# Editing a minibinder against RaiA

The target is the ribosome-associated translation inhibitor RaiA from a Chlorobiota bacterium.

Target sequence: MKFTITARHFKAWLELQDTLELKAIQFSKAHPHVTSTEVVLSEEHNKEVEFIVHVNHHVLNSKDSGHDFDKAIHAATDKMMAQLRKLREKQSDYRRM

Starting binder sequence: LEELINRNLARLRALLKIMGRYDVKIQAAHDELEKGVRSGDSRRARRAAAIILFNGGDIAEHSEPYDAVMDAAMKLIRLLYEQRAREARAQ

Here is the predicted structure of the unmutated complex.
Amino acid sequence: MKFTITARHFKAWLELQDTLELKAIQFSKAHPHVTSTEVVLSEEHNKEVEFIVHVNHHVLNSKDSGHDFDKAIHAATDKMMAQLRKLREKQSDYRRM
Amino acid sequence: LEELINRNLARLRALLKIMGRYDVKIQAAHDELEKGVRSGDSRRARRAAAIILFNGGDIAEHSEPYDAVMDAAMKLIRLLYEQRAREARAQ
């Protein structure tokens, strides 16, 4: 799985990068066909996190913000996990063989 | 604070054992996570957490327990930061 972090107008520190990598692992475990996870970070007004996850022919995204990146990450992660779980459930319903 | 750390370490271990994933590698990573959290070494703790999360289960087989493993690991990371913040205020 490909993993990319883009930090707009600042440099993401190592601990933030490690946290985001753990989330990418979580996403890849949620669906077996995750091919890439891109993270876009912004701190212009609030701390903002956007996850862009490619799963076969689907592109899923989630976005949220907060006073710190931990809160933004948590909220955006919950949104992404819900999408990945729904997509996985369709596959588990004995799919179109 | 230390009580919360102990609770989440024990919860994580118990969850991994229920999932049948508490082998030698995961046990070593759990020990490393504890050491990192108690010493305030965030890189050590996150590296250990990554090992646990990558090797500690398959969401397709055990989705609910894996969510709980993720939750416990992230709470330990948050408690590490809270402990560091408390020590900074005490100066």
């Amino acid at each position: 799985m490909k993993f990319t972090i883009t930090a707009r107008h600042f440099k993401a520190w190592l601990e933030l990068q490690d946290t985001l990598e753990l989330k990418a692992i979580q996403f890849s475990k949620a669906h077996p066909h995750v091919t890439s996870t891109e993270v876009v970070l912004s701190e212009e007004h609030n701390k903002e996190v956007e996850f862009i996850v490619h799963v076969n022919h689907h592109v899923l995204n989630s976005k949220d913000s907060g006073h710190d990146f931990d809160k933004a990450i948590h909220a955006a992660t919950d949104k992404m996990m819900a999408q990945l779980r729904k997509l996985r459930e369709k596959q588990s319903d004995y799919r179109r063989m | 604070l230390e009580e919360l750390i102990n609770r989440n370490l024990a919860r994580l271990r118990a969850l991994l054992k229920i999932m049948g994933r508490y082998d030698v590698k995961i046990q070593a990573a759990h020990d490393e996570l504890e050491k990192g959290v108690r010493s305030g070494d965030s890189r050590r703790a996150r590296r250990a957490a990554a090992i646990i999360l990558f090797n500690g289960g398959d969401i397709a087989e055990h989705s609910e327990p894996y969510d709980a493993v993720m939750d416990a690991a992230m709470k330990l990371i948050r408690l590490l930061y809270e402990q560091r913040a408390r020590e900074a205020r005490a100066q």

All structures and binding outcomes described here are computed predictions, and none has been measured experimentally.

## Y81H

The first edit replaces Y81, in the binder's fourth helix, with histidine. The starting design has no reliable placement on the target, so the tyrosine's contacts are unknown. Predicted affinity falls. The variant cannot be placed reliably either, leaving no contacts to explain the loss, and the starting design remains the current lead.

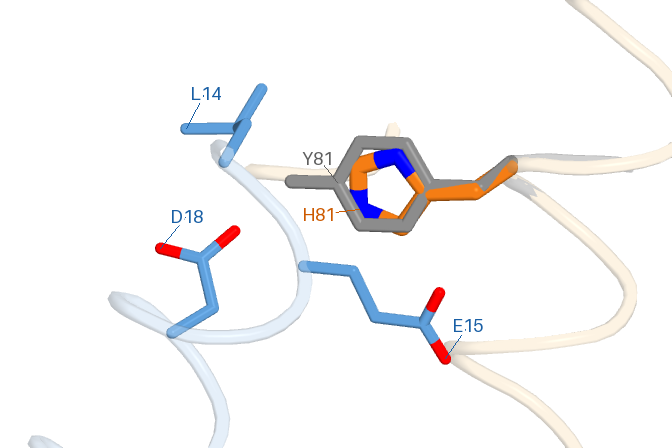
Y81H with the old binder laid onto the new pose, showing the old side chain in gray, the new one in orange and target residues L14, E15 and D18 in blue. These views use one predicted model apiece and draw its polar contacts as dashes; the description keeps to bonds found in a majority of the models.

## Y66K

Binder Y66, another fourth-helix tyrosine with no assignable contacts, becomes lysine. This design is predicted to bind worse and is set aside. Its position on the target is also uncertain, so the cost of trading a ring for a flexible, charged chain cannot be traced to any interaction.

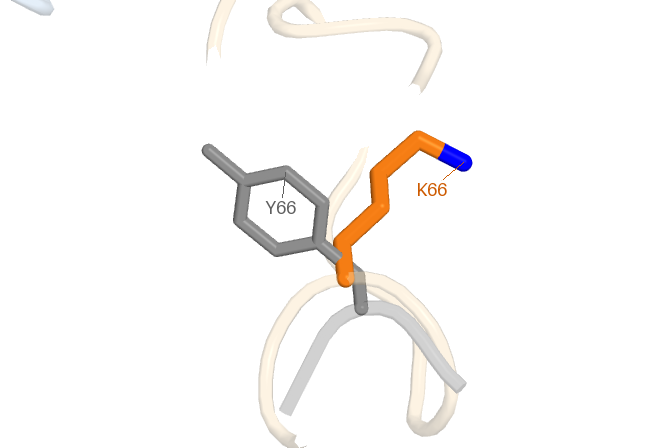
Y66K with the old binder laid onto the new pose and no target residue near enough to draw.

## A49L

In the binder's third helix, leucine replaces A49, whose partners are likewise unknown. The modelled interface improves, and A49L becomes the current lead. The binder now adopts a well-defined pose, with L49 resting against target L22. The larger side chain probably supplies a hydrophobic anchor that alanine is too short to provide.

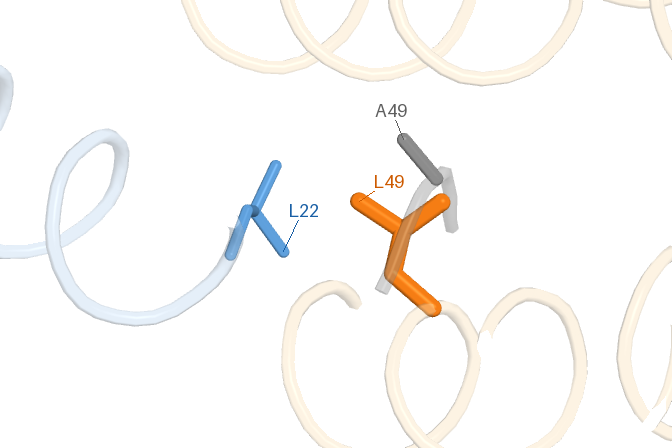
A49L beside target residue L22.

## I59M

Binder I59 lies in the loop between the third and fourth helices, where it touches target Q26, K29, A30 and M81. With methionine in its place, predicted affinity is essentially unchanged, and the edit is not kept. M59 makes no persistent contact with the target, which suggests that the isoleucine's contacts contribute less than their spread would imply.

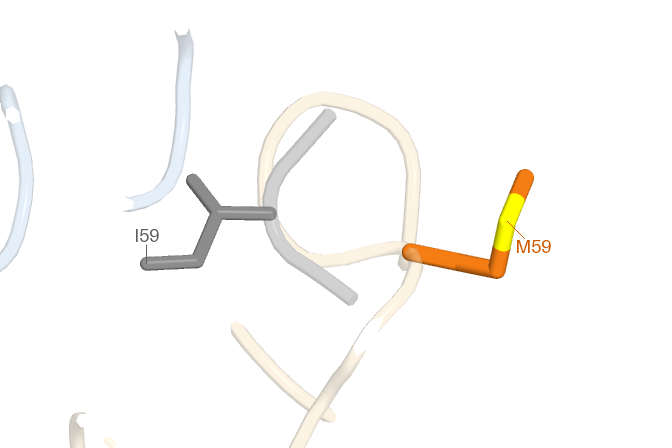
I59M with the old binder superimposed on the new pose and no target residue within drawing range.

## L53R

Arginine is introduced at binder L53, a third-helix residue that sits against target I25. The modelled interface deteriorates sharply, so leucine stays. The variant has no dependable pose, plausibly because a charged group is costly to bury against the nonpolar side chain of isoleucine.

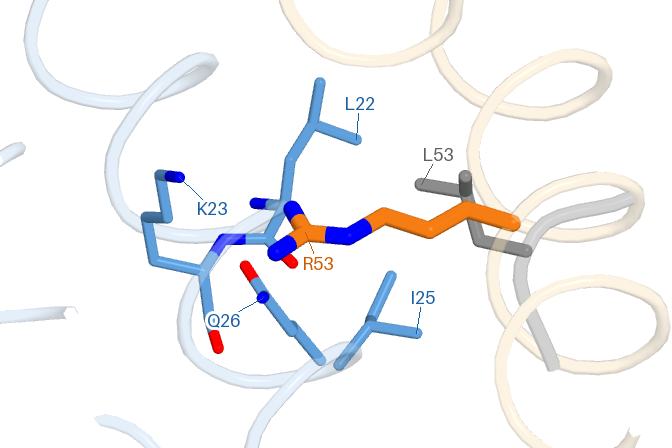
L53R laid onto the earlier design's pose, with target residues L22, K23, I25 and Q26.

## M70F

Binder M70, which contacts target Q26 from the fourth helix, changes to phenylalanine. The design is predicted to bind far worse and is discarded. Its placement becomes uncertain. Both residues are hydrophobic, so shape is the likelier cause: methionine can bend to follow a surface that a rigid ring may not fit.

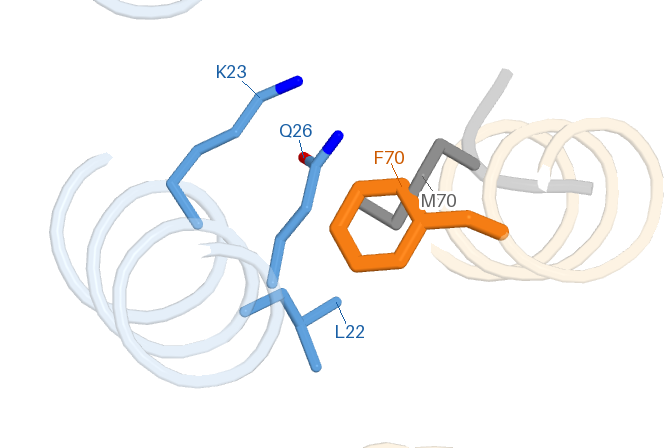
M70F with target residues L22, K23 and Q26.

## Y81L

This edit puts leucine at binder position 81, where the tyrosine of the current lead lies against target L14, E15 and D18 and hydrogen-bonds to D18. Predicted affinity falls steeply, and the tyrosine is retained. No trustworthy pose remains. Leucine has neither a flat ring nor a hydrogen-bonding group, so hydrophobicity alone appears insufficient at this partly acidic patch.

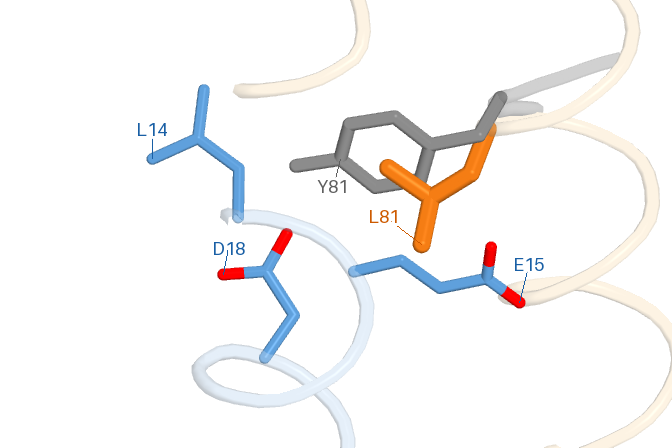
Y81L overlaid on the earlier design's pose, with target residues L14, E15 and D18.

## R78M

From the binder's fourth helix, R78 touches target E15 and forms a salt bridge with target D70. When it becomes methionine, the modelled interface deteriorates severely, and the edit is dropped. The binder can no longer be placed with confidence. Methionine preserves a long side chain but removes the positive charge, which probably matters between these acidic target residues.

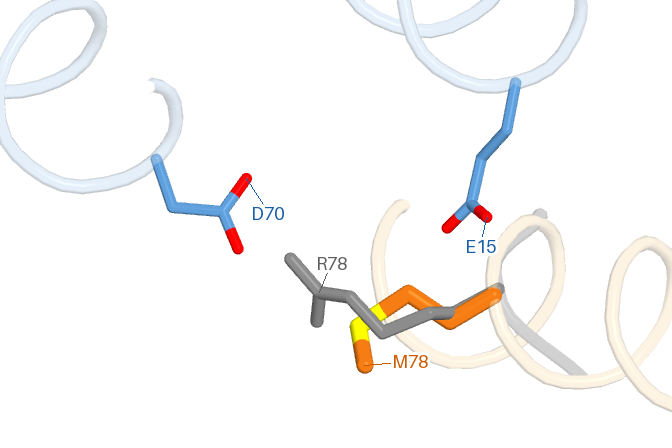
R78M laid onto the earlier design's pose, with target residues E15 and D70.

## G57S

Serine replaces binder G57, a loop residue whose backbone hydrogen-bonds to target K29. The design is predicted to bind about as well as the current lead, which keeps its glycine. S57 makes the same backbone bond, and an interaction through the main chain presumably gains little from a small added side chain.

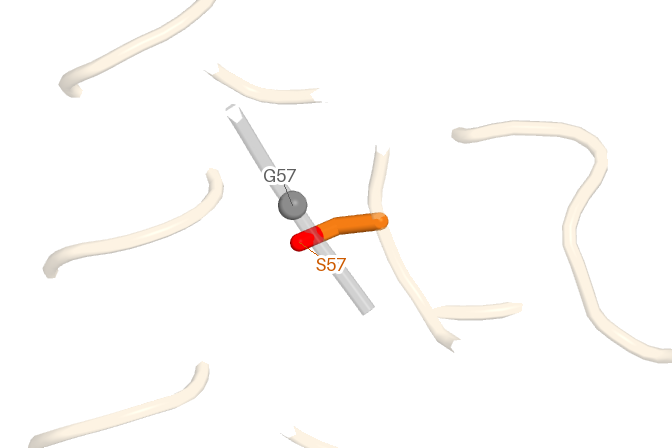
G57S, with no target residue close enough to be shown.

## A50L

Binder A50, in the third helix, only grazes target I25 and is here enlarged to leucine. Predicted affinity falls by a wide margin, so alanine is kept. The variant lacks a settled pose. A light contact need not mean spare room, and leucine here may hold the two helical surfaces apart.

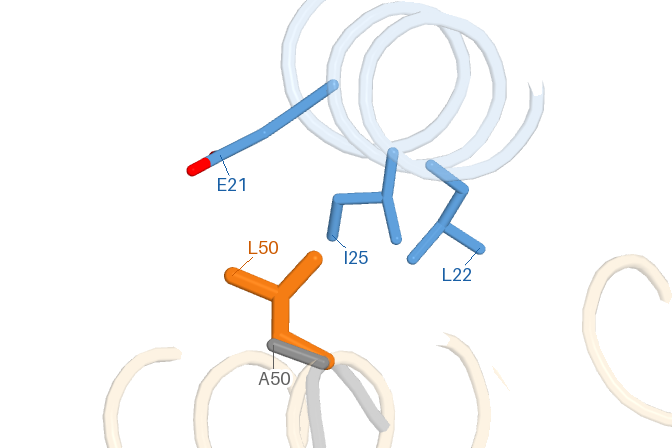
A50L superimposed on the earlier design's pose, with target residues E21, L22 and I25.

## Y81H in the A49L background

Histidine again replaces binder Y81, now in a design where the tyrosine contacts target L14, E15 and D18 and hydrogen-bonds to the last of these. The variant is predicted to bind worse and is not adopted. H81 keeps the hydrogen bond and the contacts with L14 and E15, but no longer packs against D18. The salt bridge from binder R78 to target D70 also disappears. The smaller ring seems to reproduce only part of the tyrosine's fit.

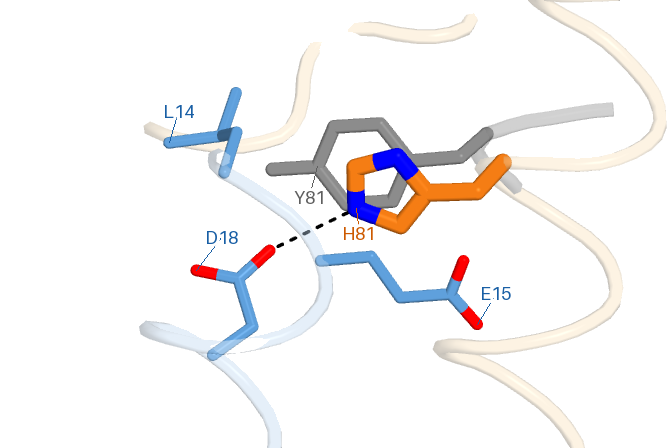
Y81H with target residues L14, E15 and D18.

## Y81W

The same binder tyrosine, with its contacts to target L14, E15 and D18, is exchanged for tryptophan. The modelled interface deteriorates greatly, and the current lead stands. The pose is no longer reliable. Tryptophan is aromatic and can donate a hydrogen bond, but its bulkier ring and differently placed donor probably do not match this site.

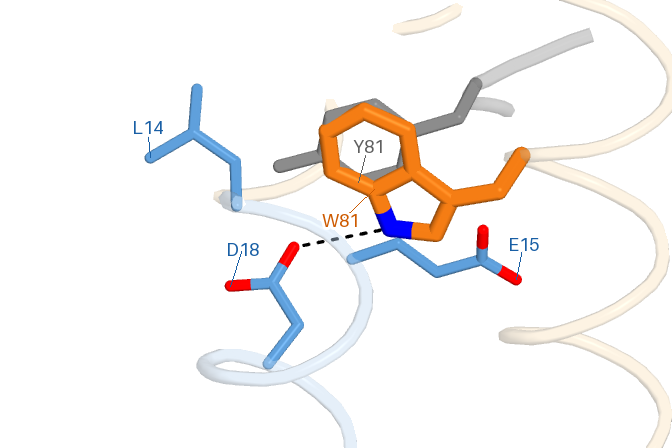
Y81W beside target residues L14, E15 and D18.

## D58E

In the binder's loop, D58 makes only marginal contact with target K29. Lengthening it to glutamate leaves predicted affinity about level, and the edit is not carried forward. E58 touches K29 just as lightly, so the added reach apparently creates no useful charge pair.

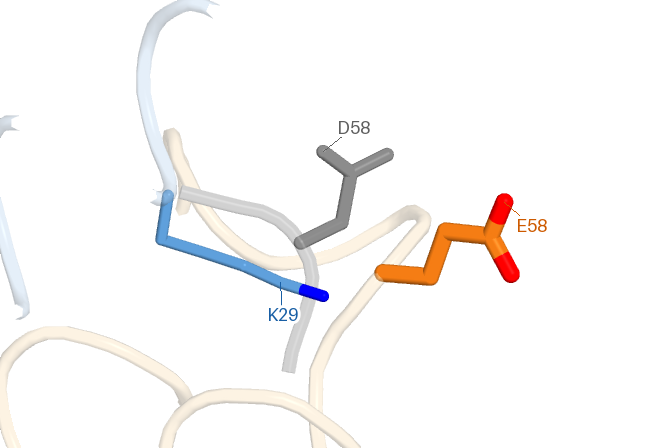
D58E with target residue K29.

## M74E

Binder M74, on the fourth helix, lies against target K23 and is changed to glutamate. Predicted affinity rises, making A49L/M74E the current lead. E74 forms a salt bridge with target K23 and a hydrogen bond with target H74. It also sits near the like charge of target D70, but the new polar interactions appear to outweigh that repulsion.

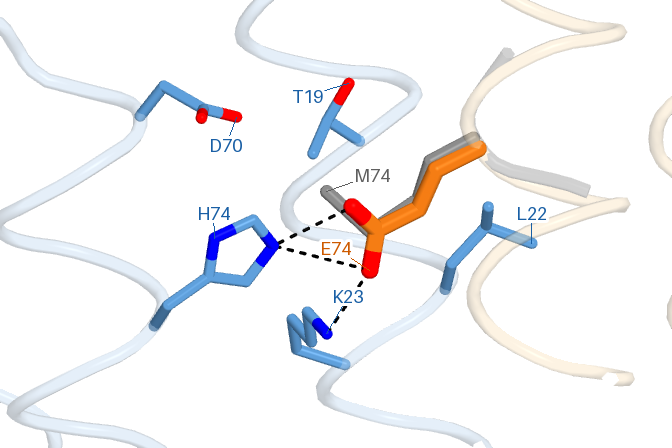
M74E among target residues T19, L22, K23, D70 and H74.

## A73L

Leucine replaces binder A73, a fourth-helix residue that just brushes target L22. The design is predicted to bind much worse and is set aside. It has no dependable placement. Although leucine suits L22 chemically, binder L49 already lies against that residue, and there may be no space for another large side chain.

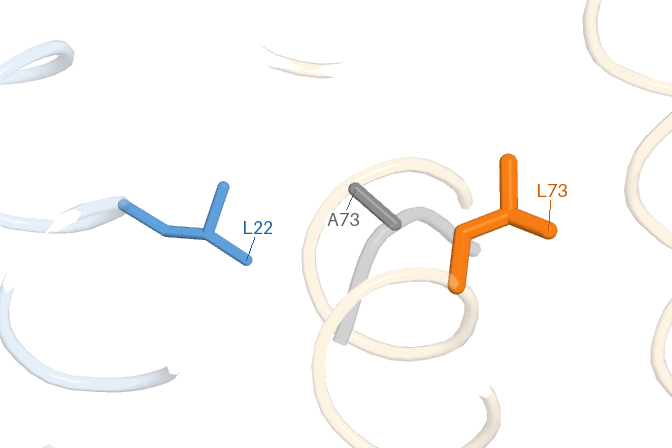
A73L laid onto the earlier design's pose, with target residue L22.

## V69L

Binder V69, in the fourth helix, has no lasting contact with the target and becomes leucine. The modelled interface improves, and the edit joins the current lead. L69 makes no consistent target contact either, but binder I77 now packs against target D18. The effect may be indirect, through altered packing within the binder or leucine's greater preference for helices, though the contacts do not establish a cause.

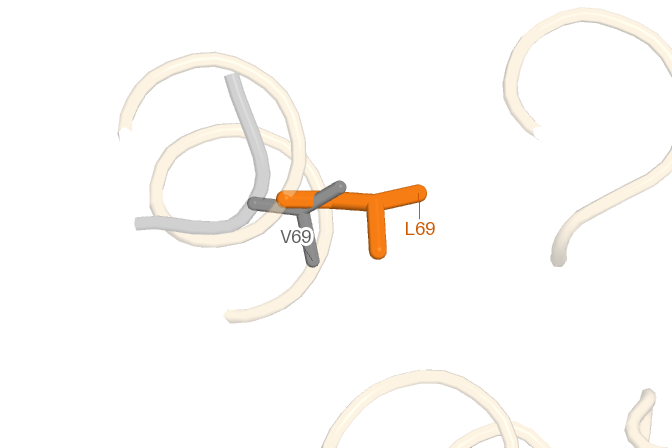
V69L, with no target residue near enough to appear.

## The final design: A49L/V69L/M74E

The best design overall carries A49L/V69L/M74E. It is predicted to bind far better than the starting design, and its interface is modelled with confidence.

Final binder sequence: LEELINRNLARLRALLKIMGRYDVKIQAAHDELEKGVRSGDSRRARRALAIILFNGGDIAEHSEPYDALMDAAEKLIRLLYEQRAREARAQ

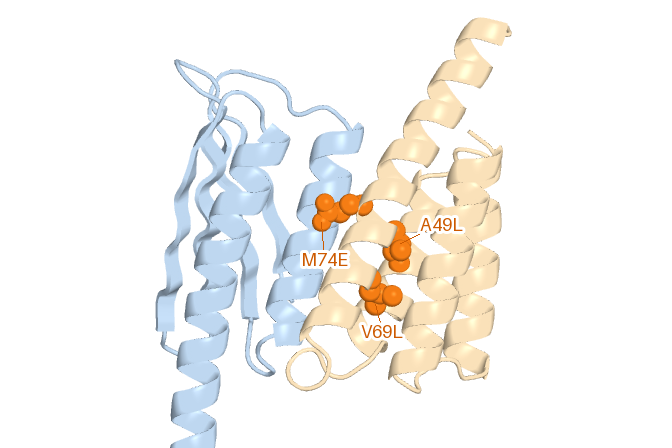
The whole final complex, with the target in pale blue, the binder in pale orange and the side chains of A49L/V69L/M74E as orange spheres.

## What the predictions favor against RaiA

The predictions favor a hydrophobic center around target L22, met by leucine at binder position 49 and a flexible methionine at 70, which also touches target Q26. Leucine is preferred to valine at binder position 69, apparently as indirect support.

Around this center, they favor polar groups matched to the target's charges. Binder E74 pairs with target K23 and H74, while binder R46, which no edit tests, forms salt bridges with target D18 and E21. Binder I77 also lies against D18. At binder position 81, tyrosine is the best residue tried, combining packing against target L14, E15 and D18 with a hydrogen bond to D18. Histidine is a poorer substitute, and leucine and tryptophan are much poorer.

Target K29 receives backbone hydrogen bonds from binder F54 and G57 and is contacted by binder I59 and Y66, while F54 also rests on target S28. The binder's loop tolerates the modest edits G57S, D58E and I59M without predicted gain.

The edits most clearly to avoid are leucine in place of binder A50 or A73, a rigid phenylalanine at 70, arginine in place of the hydrophobic L53, and methionine in place of the charged R78. Those last two positions are not among the final design's main contacts, yet editing either in the A49L background sharply lowers predicted affinity.